Two Helices on a PAS Domain: Learning the Interface One Swap at a Time

How does a small protein hold on to a surface that is greasy in the middle and charged around the edge? That is the problem posed by this site on a PAS domain-containing protein from Parvibaculum sp. PAS domains are widespread sensing and signalling modules. The middle of the site offers the target's L46, L47, L53, P54, F71, P74 and V77, which call for side chains that shun water. Around them sit acids (D45, E78, D83) and bases (R68, R70), which reward an opposite charge and punish a matching one.

Target sequence: MDLAPAKGTTPQRRPEFEYEGFNALFDYWNSLRGGVSVPGTRDFDLLHLTSLLPDIVVSEFHSELDIRHRFVGPAVVERFGYDPTGKNSLLNQSDNMRPQIGRYYGEVVNRPCAAFARFTNLYSSGRESVAEGLYLPLHSRTARWFVNLNRVVRFSDWLDEYPQTLTAARILDLEWIDIGFGRPTTPASG

The binder is a minibinder of 63 residues, with two helices joined by a loop. Helix 1 lays K15, L18 and R19 on the target's L47, and I22 on F71. Helix 2 sets F43 and K47 beside P74 and E78, and Q50, L53, M54 and M57 around T50.

Starting binder sequence: NEEREELERKIEAEKDELRELIREKWELADDEDGDKERMKELFEEIKEAQEILMALMEELERV

Here is the predicted structure of the unmutated complex.
Amino acid sequence: MDLAPAKGTTPQRRPEFEYEGFNALFDYWNSLRGGVSVPGTRDFDLLHLTSLLPDIVVSEFHSELDIRHRFVGPAVVERFGYDPTGKNSLLNQSDNMRPQIGRYYGEVVNRPCAAFARFTNLYSSGRESVAEGLYLPLHSRTARWFVNLNRVVRFSDWLDEYPQTLTAARILDLEWIDIGFGRPTTPASG
Amino acid sequence: NEEREELERKIEAEKDELRELIREKWELADDEDGDKERMKELFEEIKEAQEILMALMEELERV
């Protein structure tokens, strides 16, 4: 089934991120847009961002209950403690948060809209981290994808040298970034 | 000039290899979860290829 191409108005200026990796990702993504369209899945070259590749994730949106990782950068795999490639991304969310997270991914790919989120990660050791992610849509005739760059801001304690696995994530803040199609009305912090 | 062009060719070749590894891993994961050993091999190969590519790009900056 062919998906209708998104039509929007003049895109807003991107925010200025403190971490330059987010600026680089957004600028590259934005450079691929034809006017206000969403970049194509075939036009986004992961290797344009080679230095960021270890922290990039690409996912395909099948439904609000089924979002599959298509590429997971090696630094992300190492932080997860397992390779989530091919798995449903919602599995690392608590059961009660999965519907909300699925709806947020849906807003990214279907409105569409960009998102910048801060979240906590809980690991099997009991440690937590605070991380940030920038989420950007990619479209094709038959698919809705998104790409995100992730960054660990800090761990709850000093560096943990022992192996650990990611067991859960919880959103602290979500900021919608209008890319020419408006934003959801729900407040990021609410 | 010729040194720069040679590095650029090596970089492009390494990018092609990395793209193929990423494609192979994607297809294997999509097929289902049958070959866990090959998935581990691909993870290591992708990590190594990305590191090699970064080193070549850093070398190019010095030329």
């Amino acid at each position: 089934m062919d998906l209708a191409p998104a039509k929007g108005t003049t895109p807003q200026r991107r925010p200025e991120f403190e971490y330059e990796g987010f600026n680089a990702l957004f600028d590259y993504w934005n450079s691929l847009r034809g006017g206000v369209s969403v970049p194509g899945t075939r036009d986004f070259d992961l290797l344009h961002l080679t230095s960021l590749l270890p922290d990039i994730v690409v996912s395909e949106f099948h439904s609000e209950l089924d979002i599959r990782h298509r590429f997971v950068g090696p630094a992300v795999v190492e932080r997860f403690g397992y390779d989530p490639t091919g798995k449903n991304s919602l599995l690392n969310q608590s059961d009660n948060m999965r519907p909300q997270i699925g709806r947020y991914y849906g807003e990214v790919v279907n409105r569409p809209c960009a998102a910048f989120a801060r979240f906590t990660n809980l690991y099997s050791s009991g440690r937590e981290s605070v991380a940030e992610g920038l989420y950007l849509p990619l479209h094709s005739r038959t698919a809705r994808w998104f790409v995100n760059l992730n960054r660990v801001v800090r761990f709850s304690d000093w560096l943990d040298e022992y192996p650990q696995t990611l067991t859960a994530a919880r959103i602290l803040d979500l900021e919608w970034i209008d890319i020419g199609f408006g934003r959801p009305t729900t407040p990021a912090s609410g | 000039n010729e040194e720069r062009e040679e590095l650029e060719r090596k970089i492009e070749a390494e990018k092609d290899e990395l793209r193929e590894l990423i494609r192979e891993k994607w297809e294997l994961a999509d097929d289902e979860d049958g070959d866990k050993e090959r998935m581990k091999e691909l993870f290591e190969e992708i990590k190594e290829a990305q590191e090699i590519l970064m080193a070549l790009m850093e070398e190019l900056e010095r030329v």

Structures and outcomes alike are computed, resting on a model's view of the interface rather than on any measurement. Each mutant below is built from the template, meaning the best design so far, and replaces it only if it is predicted to be better.

1. What happens when four swaps arrive together: K25T and D30G on helix 1, F43Y and Q50H on helix 2? The mutant ranks higher than the starting design and becomes the template. That is surprising at first, because two salt bridges vanish: binder K25 had paired with target D83, and binder D30 with target R70. T25 and G30 now make only slight contact. Y43 still lies against P74 and V77 but no longer against E78, and H50 keeps the contacts of Q50, including a hydrogen bond to the backbone of target T50. Elsewhere, binder L18 and I22 gain contact with target L53, and I22 also reaches L46. A fuller greasy core may outweigh the lost charge pairs, though the four swaps cannot be credited separately.

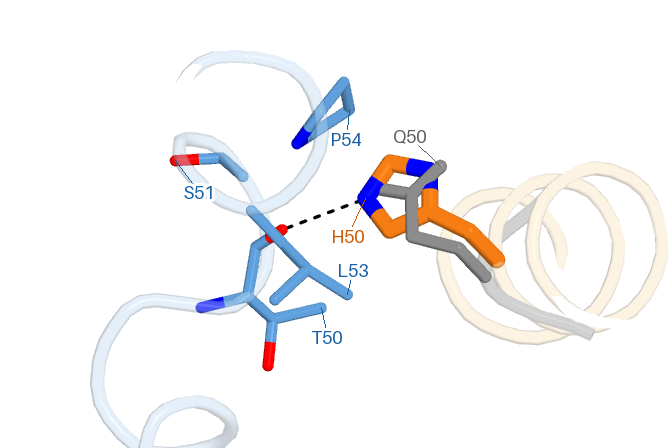
Close-up of Q50H, with the old side chain in gray, the new one in orange and target residues T50, S51, L53 and P54 in blue. Throughout, dashed lines are the polar contacts of just the one model drawn; only those that persist from model to model count as bonds in the text.

2. Can helix 1 take K15P, L18M and W26Y while K36E changes helix 2? The modelled interface deteriorates badly, and the template stays. The model cannot settle on a way for this mutant to dock, so there are no new contacts to read. In the template, K15 and L18 rest on target L47, L18 also touches L53, and W26 covers V58, R70 and W145; K36 has no lasting contact. Proline is a poor fit inside a helix, so K15P is a plausible culprit, but nothing here isolates it.

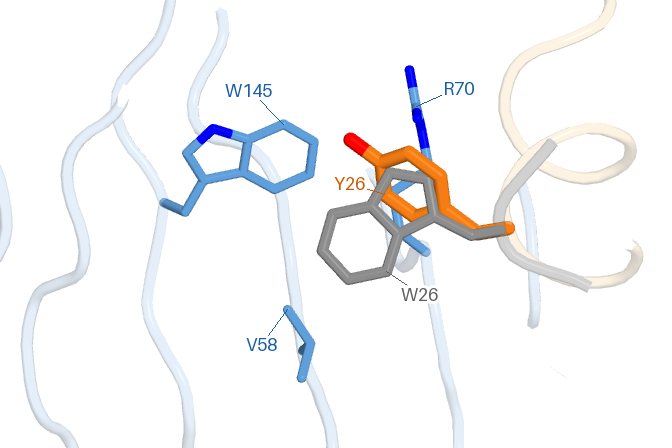
Close-up of W26Y, laid onto the earlier design's pose, with target residues V58, R70 and W145.

3. Does E2T, near the start of helix 1, matter? The prediction hardly moves, and the template is kept. Neither E2 nor T2 has a lasting contact with the target, so exchanging a charged side chain for a small polar one probably has little to act on.

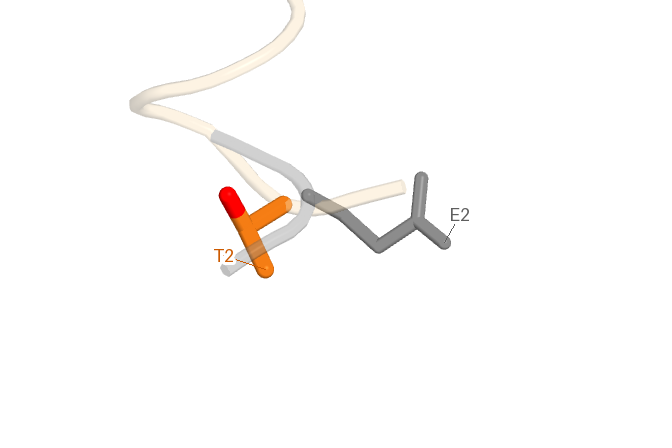
Close-up of E2T, with no target residue close enough to be drawn.

4. What if K47, in helix 2, is cut back to alanine, K47A? The mutant ranks lower, and the template holds its place. Both the lysine and the alanine rest against target P74, so the listed contact survives. What goes is length and a positive charge, in a neighborhood that includes the acid E78 of the target. Losing that charge may explain the predicted loss.

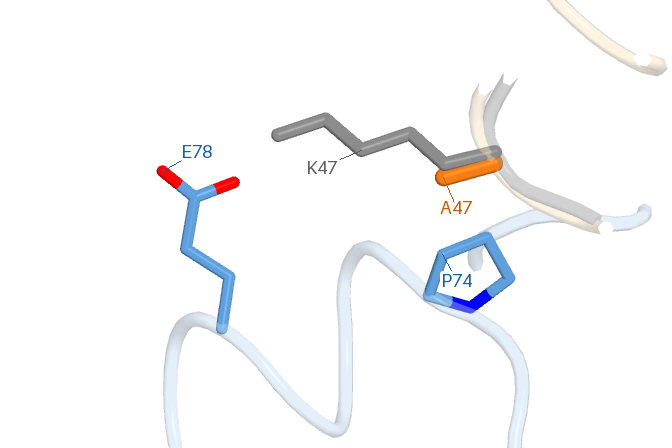
Close-up of K47A, with target residues P74 and E78.

5. Is the charge on D33, in the loop between the helices, worth keeping, or will D33N do as well? The two come out level in the prediction, and the template remains. Aspartate and asparagine are close in size, and neither touches the target steadily here. The lost charge seems to have no partner to miss it.

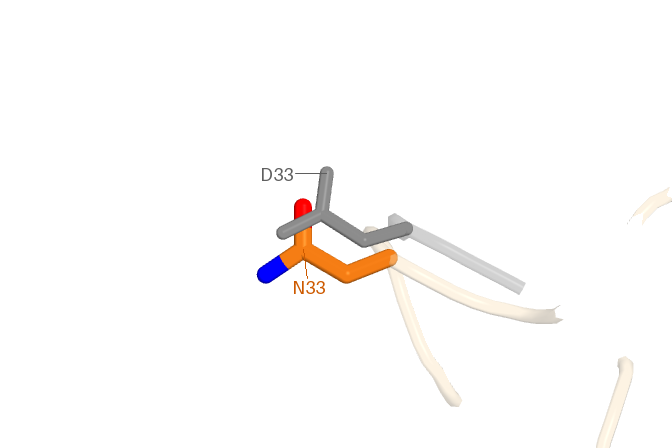
Close-up of D33N, with no target residue close enough to be drawn.

6. Could larger, greasier side chains help, with K15V on helix 1, E32W in the loop and K36W on helix 2, alongside the polar swap M54N on helix 2? This combination is predicted to destabilize the complex severely, so the template stands. Again the model finds no dependable docked arrangement. The template had K15 on target L47, E32 in a salt bridge with target R68, and M54 on T50 and S51. The swaps remove the charge from E32 and the greasy length from M54, and either could hurt, but the group cannot be untangled.

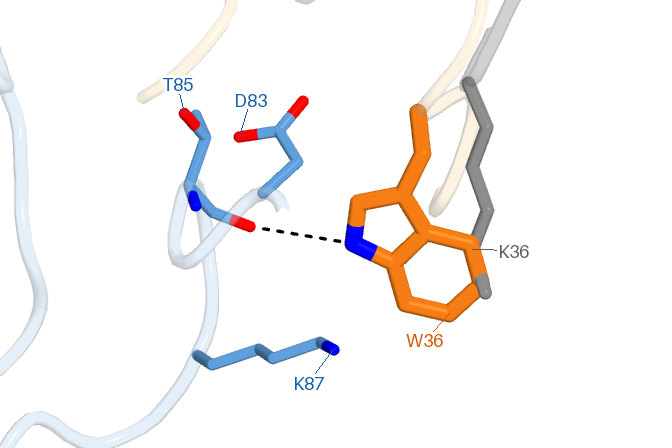
Close-up of K36W, with target residues D83, T85 and K87.

7. Would restoring three of the original residues, T25K, G30D and H50Q, pay off when M54Q is added? The mutant comes out behind the template, which is retained. K25 does recover its salt bridge with target D83, but D30 does not find R70 again. Q50 makes the same contacts as H50. Q54 trades greasy contact with T50 for a hydrogen bond to the backbone of target S51. Meanwhile, binder L18 and I22 lose their contacts with target L53, and I22 loses L46 as well. This mirrors the first mutant: the charge pair returns, the greasy core thins, and the prediction falls. The pattern is suggestive, though four swaps moved at once.

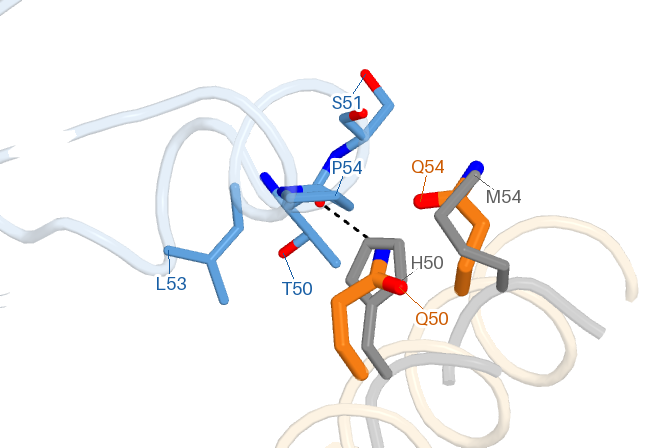
Close-up of H50Q and M54Q, with target residues T50, S51, L53 and P54.

8. What does E27D do, shortening an acid on helix 1? Next to nothing: the mutant ranks about level with the template, which carries on. The charge is unchanged, and neither side chain has a steady partner on the target, so a small difference in length has little to disturb.

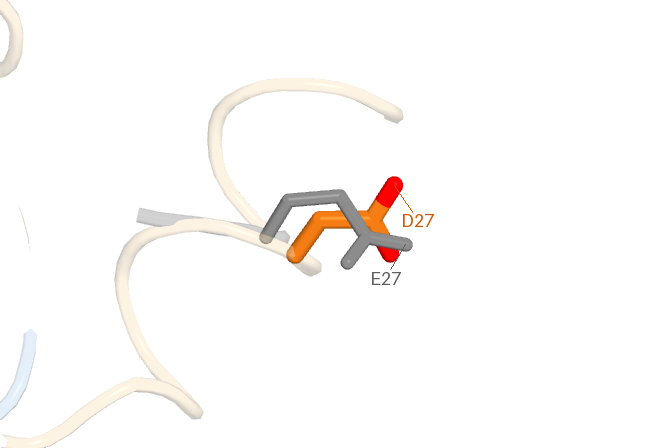
Close-up of E27D, with no target residue close enough to be drawn.

9. And if four positions change together, E2S and E17I on helix 1 with E58R and E59Q on helix 2? The prediction is essentially unmoved, and the template is not replaced. None of the four sites has a lasting target contact before or after. Even turning E58 from negative to positive leaves the ranking alone, which fits side chains that lie away from the interface.

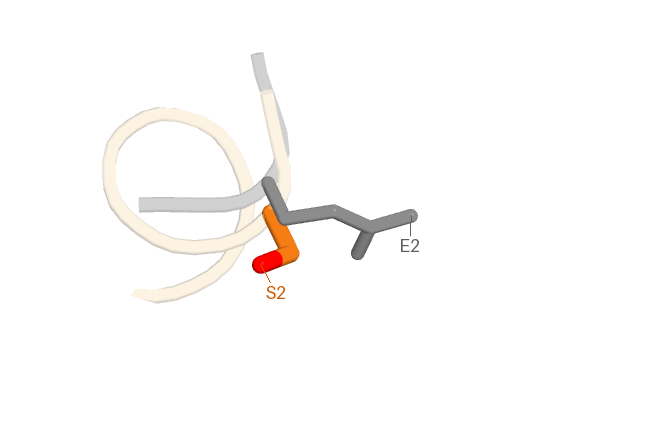
Close-up of E2S, with no target residue close enough to be drawn.

10. How does the binder cope with K15F on helix 1, E32P in the loop, and K36G and L53T on helix 2? It ranks far lower, and the template survives. No trustworthy docked arrangement emerges. Before the swaps, K15 covered target L47, E32 paired with target R68, and binder L53 rested on target T50. Threonine is smaller and more polar than leucine, and proline cannot supply the charge of E32, so several losses may add up. Which one dominates is unknown.

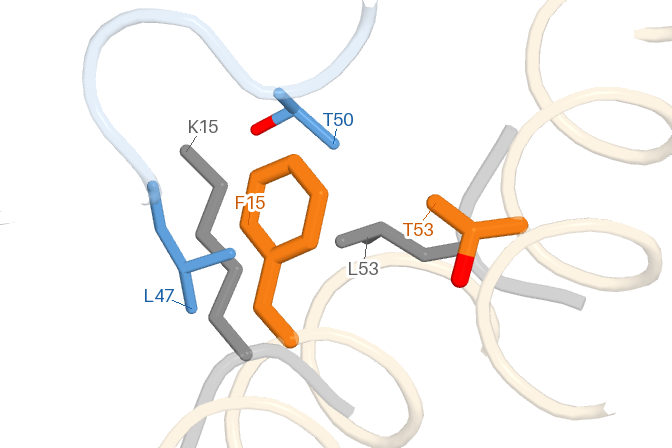
Close-up of K15F and L53T, with target residues L47 and T50.

11. If alanine is too short at position 47, is a long, greasy side chain better, as in K47M? No: the modelled interface deteriorates sharply, and the template keeps K47. M47 still rests on target P74, just as the lysine did. Like alanine, methionine lacks the positive charge that suits a site near target E78, which may be the common fault. Why methionine falls further than alanine is not something the contacts explain.

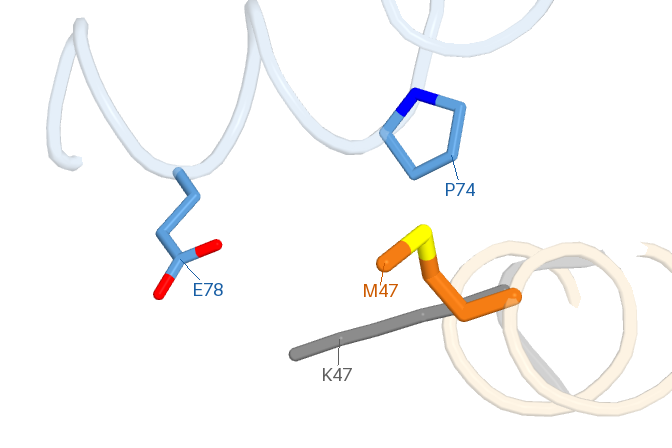
Close-up of K47M, with target residues P74 and E78.

12. Position 15 has so far changed only in company, so what does K15Y do alone? It is predicted to destabilize the complex strongly, and the template is unchanged. On paper the tyrosine looks attractive, since it keeps contact with target L47 and adds a hydrogen bond to T50. Binder I22 also gains L47, but M57 loses its contact with T50. The bulky ring may disturb its surroundings more than its new bond repays.

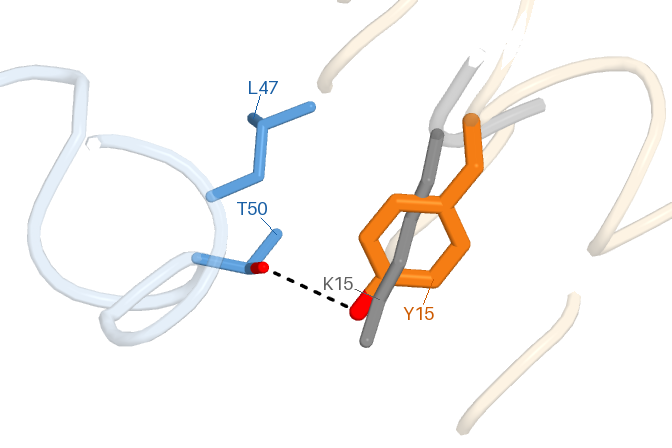
Close-up of K15Y, with target residues L47 and T50.

13. What follows from L18W and G30H on helix 1, E32D in the loop and Y43N on helix 2? A large predicted loss, so the template remains. The whole binder shifts on the target. W18 now lies against T50, L53, P54 and P74; H30 bonds to the backbone of T41; D32 pairs with R70 but sits near the like-charged E60; and N43 bonds to D83. In exchange, K15 leaves L47, R19 loses its salt bridge with D45, and W26 loses R70. Tryptophan is much larger than leucine and may help force the shift, though the other swaps could share the blame. New contacts alone do not rescue the ranking.

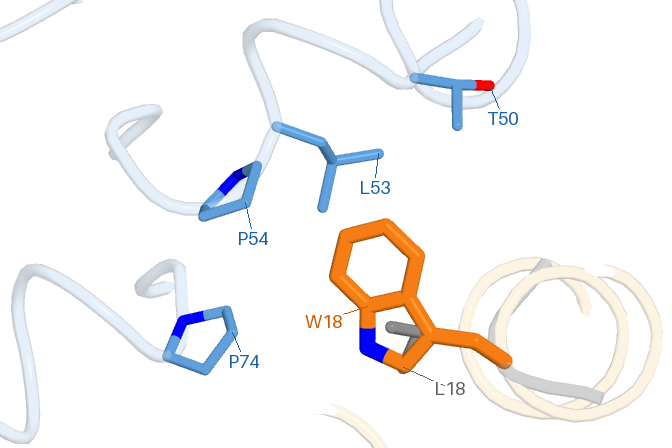
Close-up of L18W, with the old binder laid onto the new pose and target residues T50, L53, P54 and P74.

14. Can A29P and G30E on helix 1, E32Q in the loop and Y43H on helix 2 work as a set? The mutant falls far behind in the prediction, and the template continues. E30 does win a salt bridge with target R70. Against that, P29 loses the alanine's contact with R70, Q32 loses the salt bridge with R68, and H43 only grazes V77 where Y43 had covered both P74 and V77. Proline's dislike of helices may contribute, but the damage cannot be assigned to one swap.

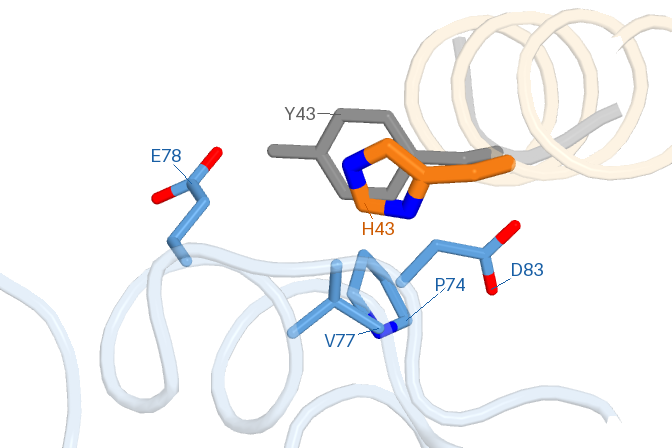
Close-up of Y43H, with target residues P74, V77, E78 and D83.

15. Is any positive charge good enough at position 19, so that R19K passes unnoticed? It does not: the mutant ranks lower, and R19 stays in the template. Both side chains rest on target L47, but the arginine's salt bridge with target D45 is absent with lysine. Losing that charge pair is the likeliest reason for the predicted loss.

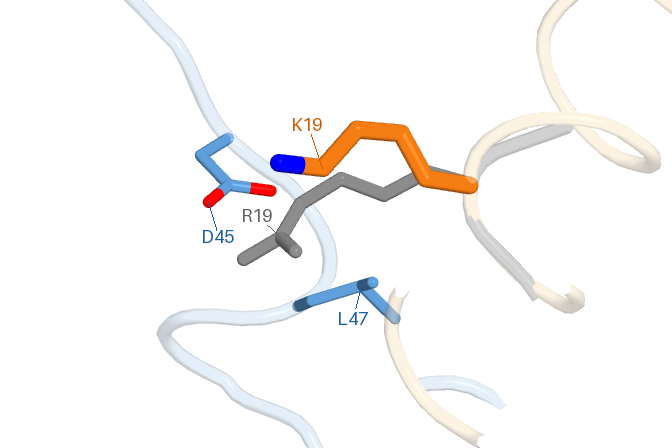
Close-up of R19K, with target residues D45 and L47.

16. How much does the big ring of W26 contribute, if W26A removes it? Surprisingly little: the two designs rank about the same, and the template keeps its tryptophan. The ring had covered target V58, R70 and W145. A26 retains contact only with R70, while its backbone forms a hydrogen bond to that same residue. The new bond may offset the lost greasy surface.

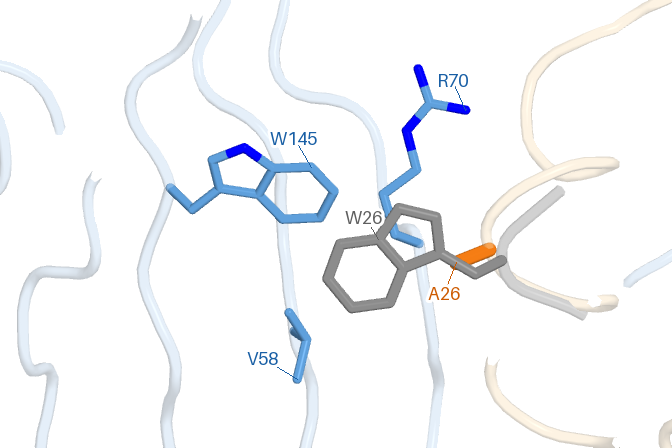
Close-up of W26A, with target residues V58, R70 and W145.

17. What about a side chain of middling size, W26I? This one comes out ahead in the prediction and becomes the new template. I26 gives up V58 but keeps R70 and W145, and its backbone also bonds to R70, as in the alanine mutant. Isoleucine may combine that backbone bond with more greasy surface than alanine can offer.

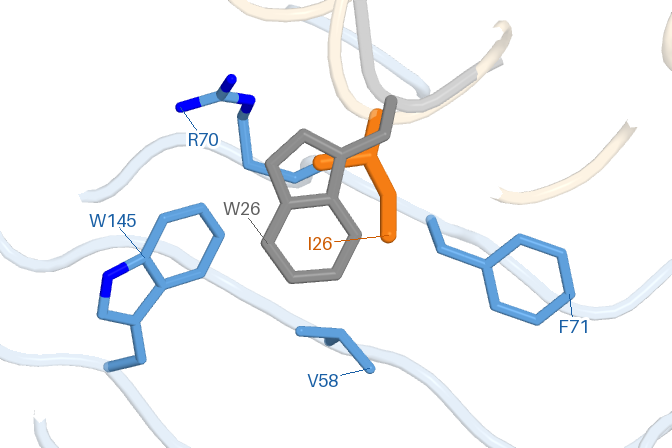
Close-up of W26I, with target residues V58, R70, F71 and W145.

18. With I26 in place, can nearby I22 become aromatic, I22Y? The modelled interface deteriorates severely, and the template is kept. I22 touches target L46, L53 and F71; Y22 holds L46 and F71 but loses L53, and binder L18 loses L53 too. A larger side chain with a polar hydroxyl seems ill suited to this greasy spot.

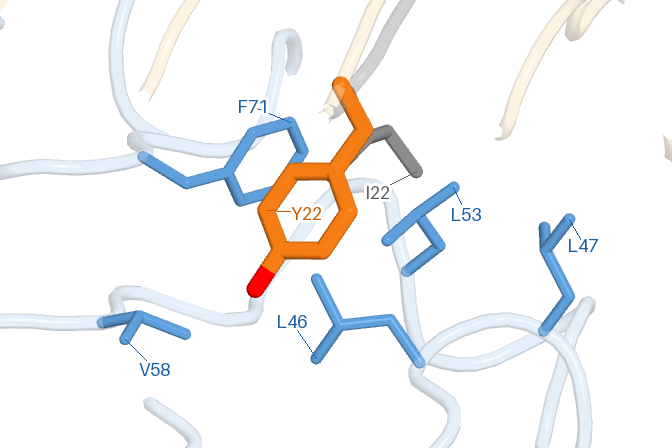
Close-up of I22Y, with target residues L46, L47, L53, V58 and F71.

The best design overall is therefore the W26I mutant, which carries K25T, W26I, D30G, F43Y and Q50H relative to the start and is predicted to be far better than it.

Final binder sequence: NEEREELERKIEAEKDELRELIRETIELAGDEDGDKERMKELYEEIKEAHEILMALMEELERV

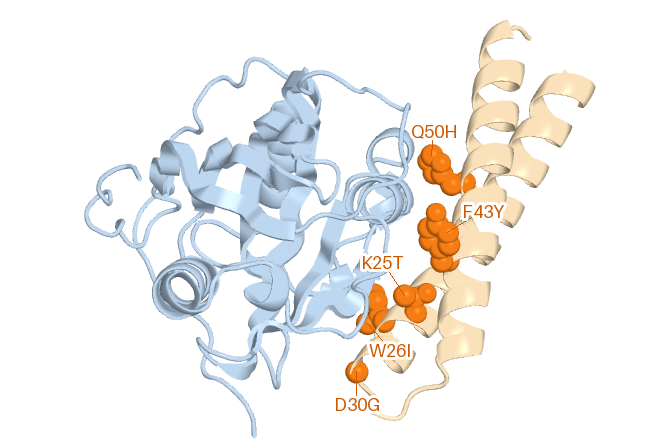
The whole final complex, with the target in pale blue, the binder in pale orange and the side chains that differ from the start as orange spheres.

So what does this target want from a binder? The predictions favor a compact greasy core on helix 1, with L18 and I22 against target L46, L47, L53 and F71. I22 has the clearer support, since tyrosine fails there alone; L18 was changed only in groups. Position 26 favors a mid-sized greasy residue, with isoleucine ahead of tryptophan and alanine, which rank about level.

Around that core, charge matters where it has a partner. Position 19 favors arginine, which pairs with target D45, and position 47 favors lysine, which pairs with target E78 in the final model. Position 15 is best left as lysine: tyrosine fails there alone, and proline, valine and phenylalanine all appear in failing groups. Yet not every salt bridge pays. The one between K25 and D83 is absent from the better designs, and restoring it came with a lower ranking, though always among other swaps.

On helix 2, Y43 lies against P74 and V77, H50 bonds to the backbone of T50, and L53, M54 and M57 gather around T50 and S51. Keeping greasy side chains at 53 and 54 looks sensible, but the evidence comes only from groups. Prolines within the helices are best avoided on general grounds, and the groups containing them did badly.

Finally, positions 2, 27 and 33 tolerate the single swaps tried, and 17, 58 and 59 tolerate a joint change. They look like places to adjust other properties of the binder, not places to seek a better interface.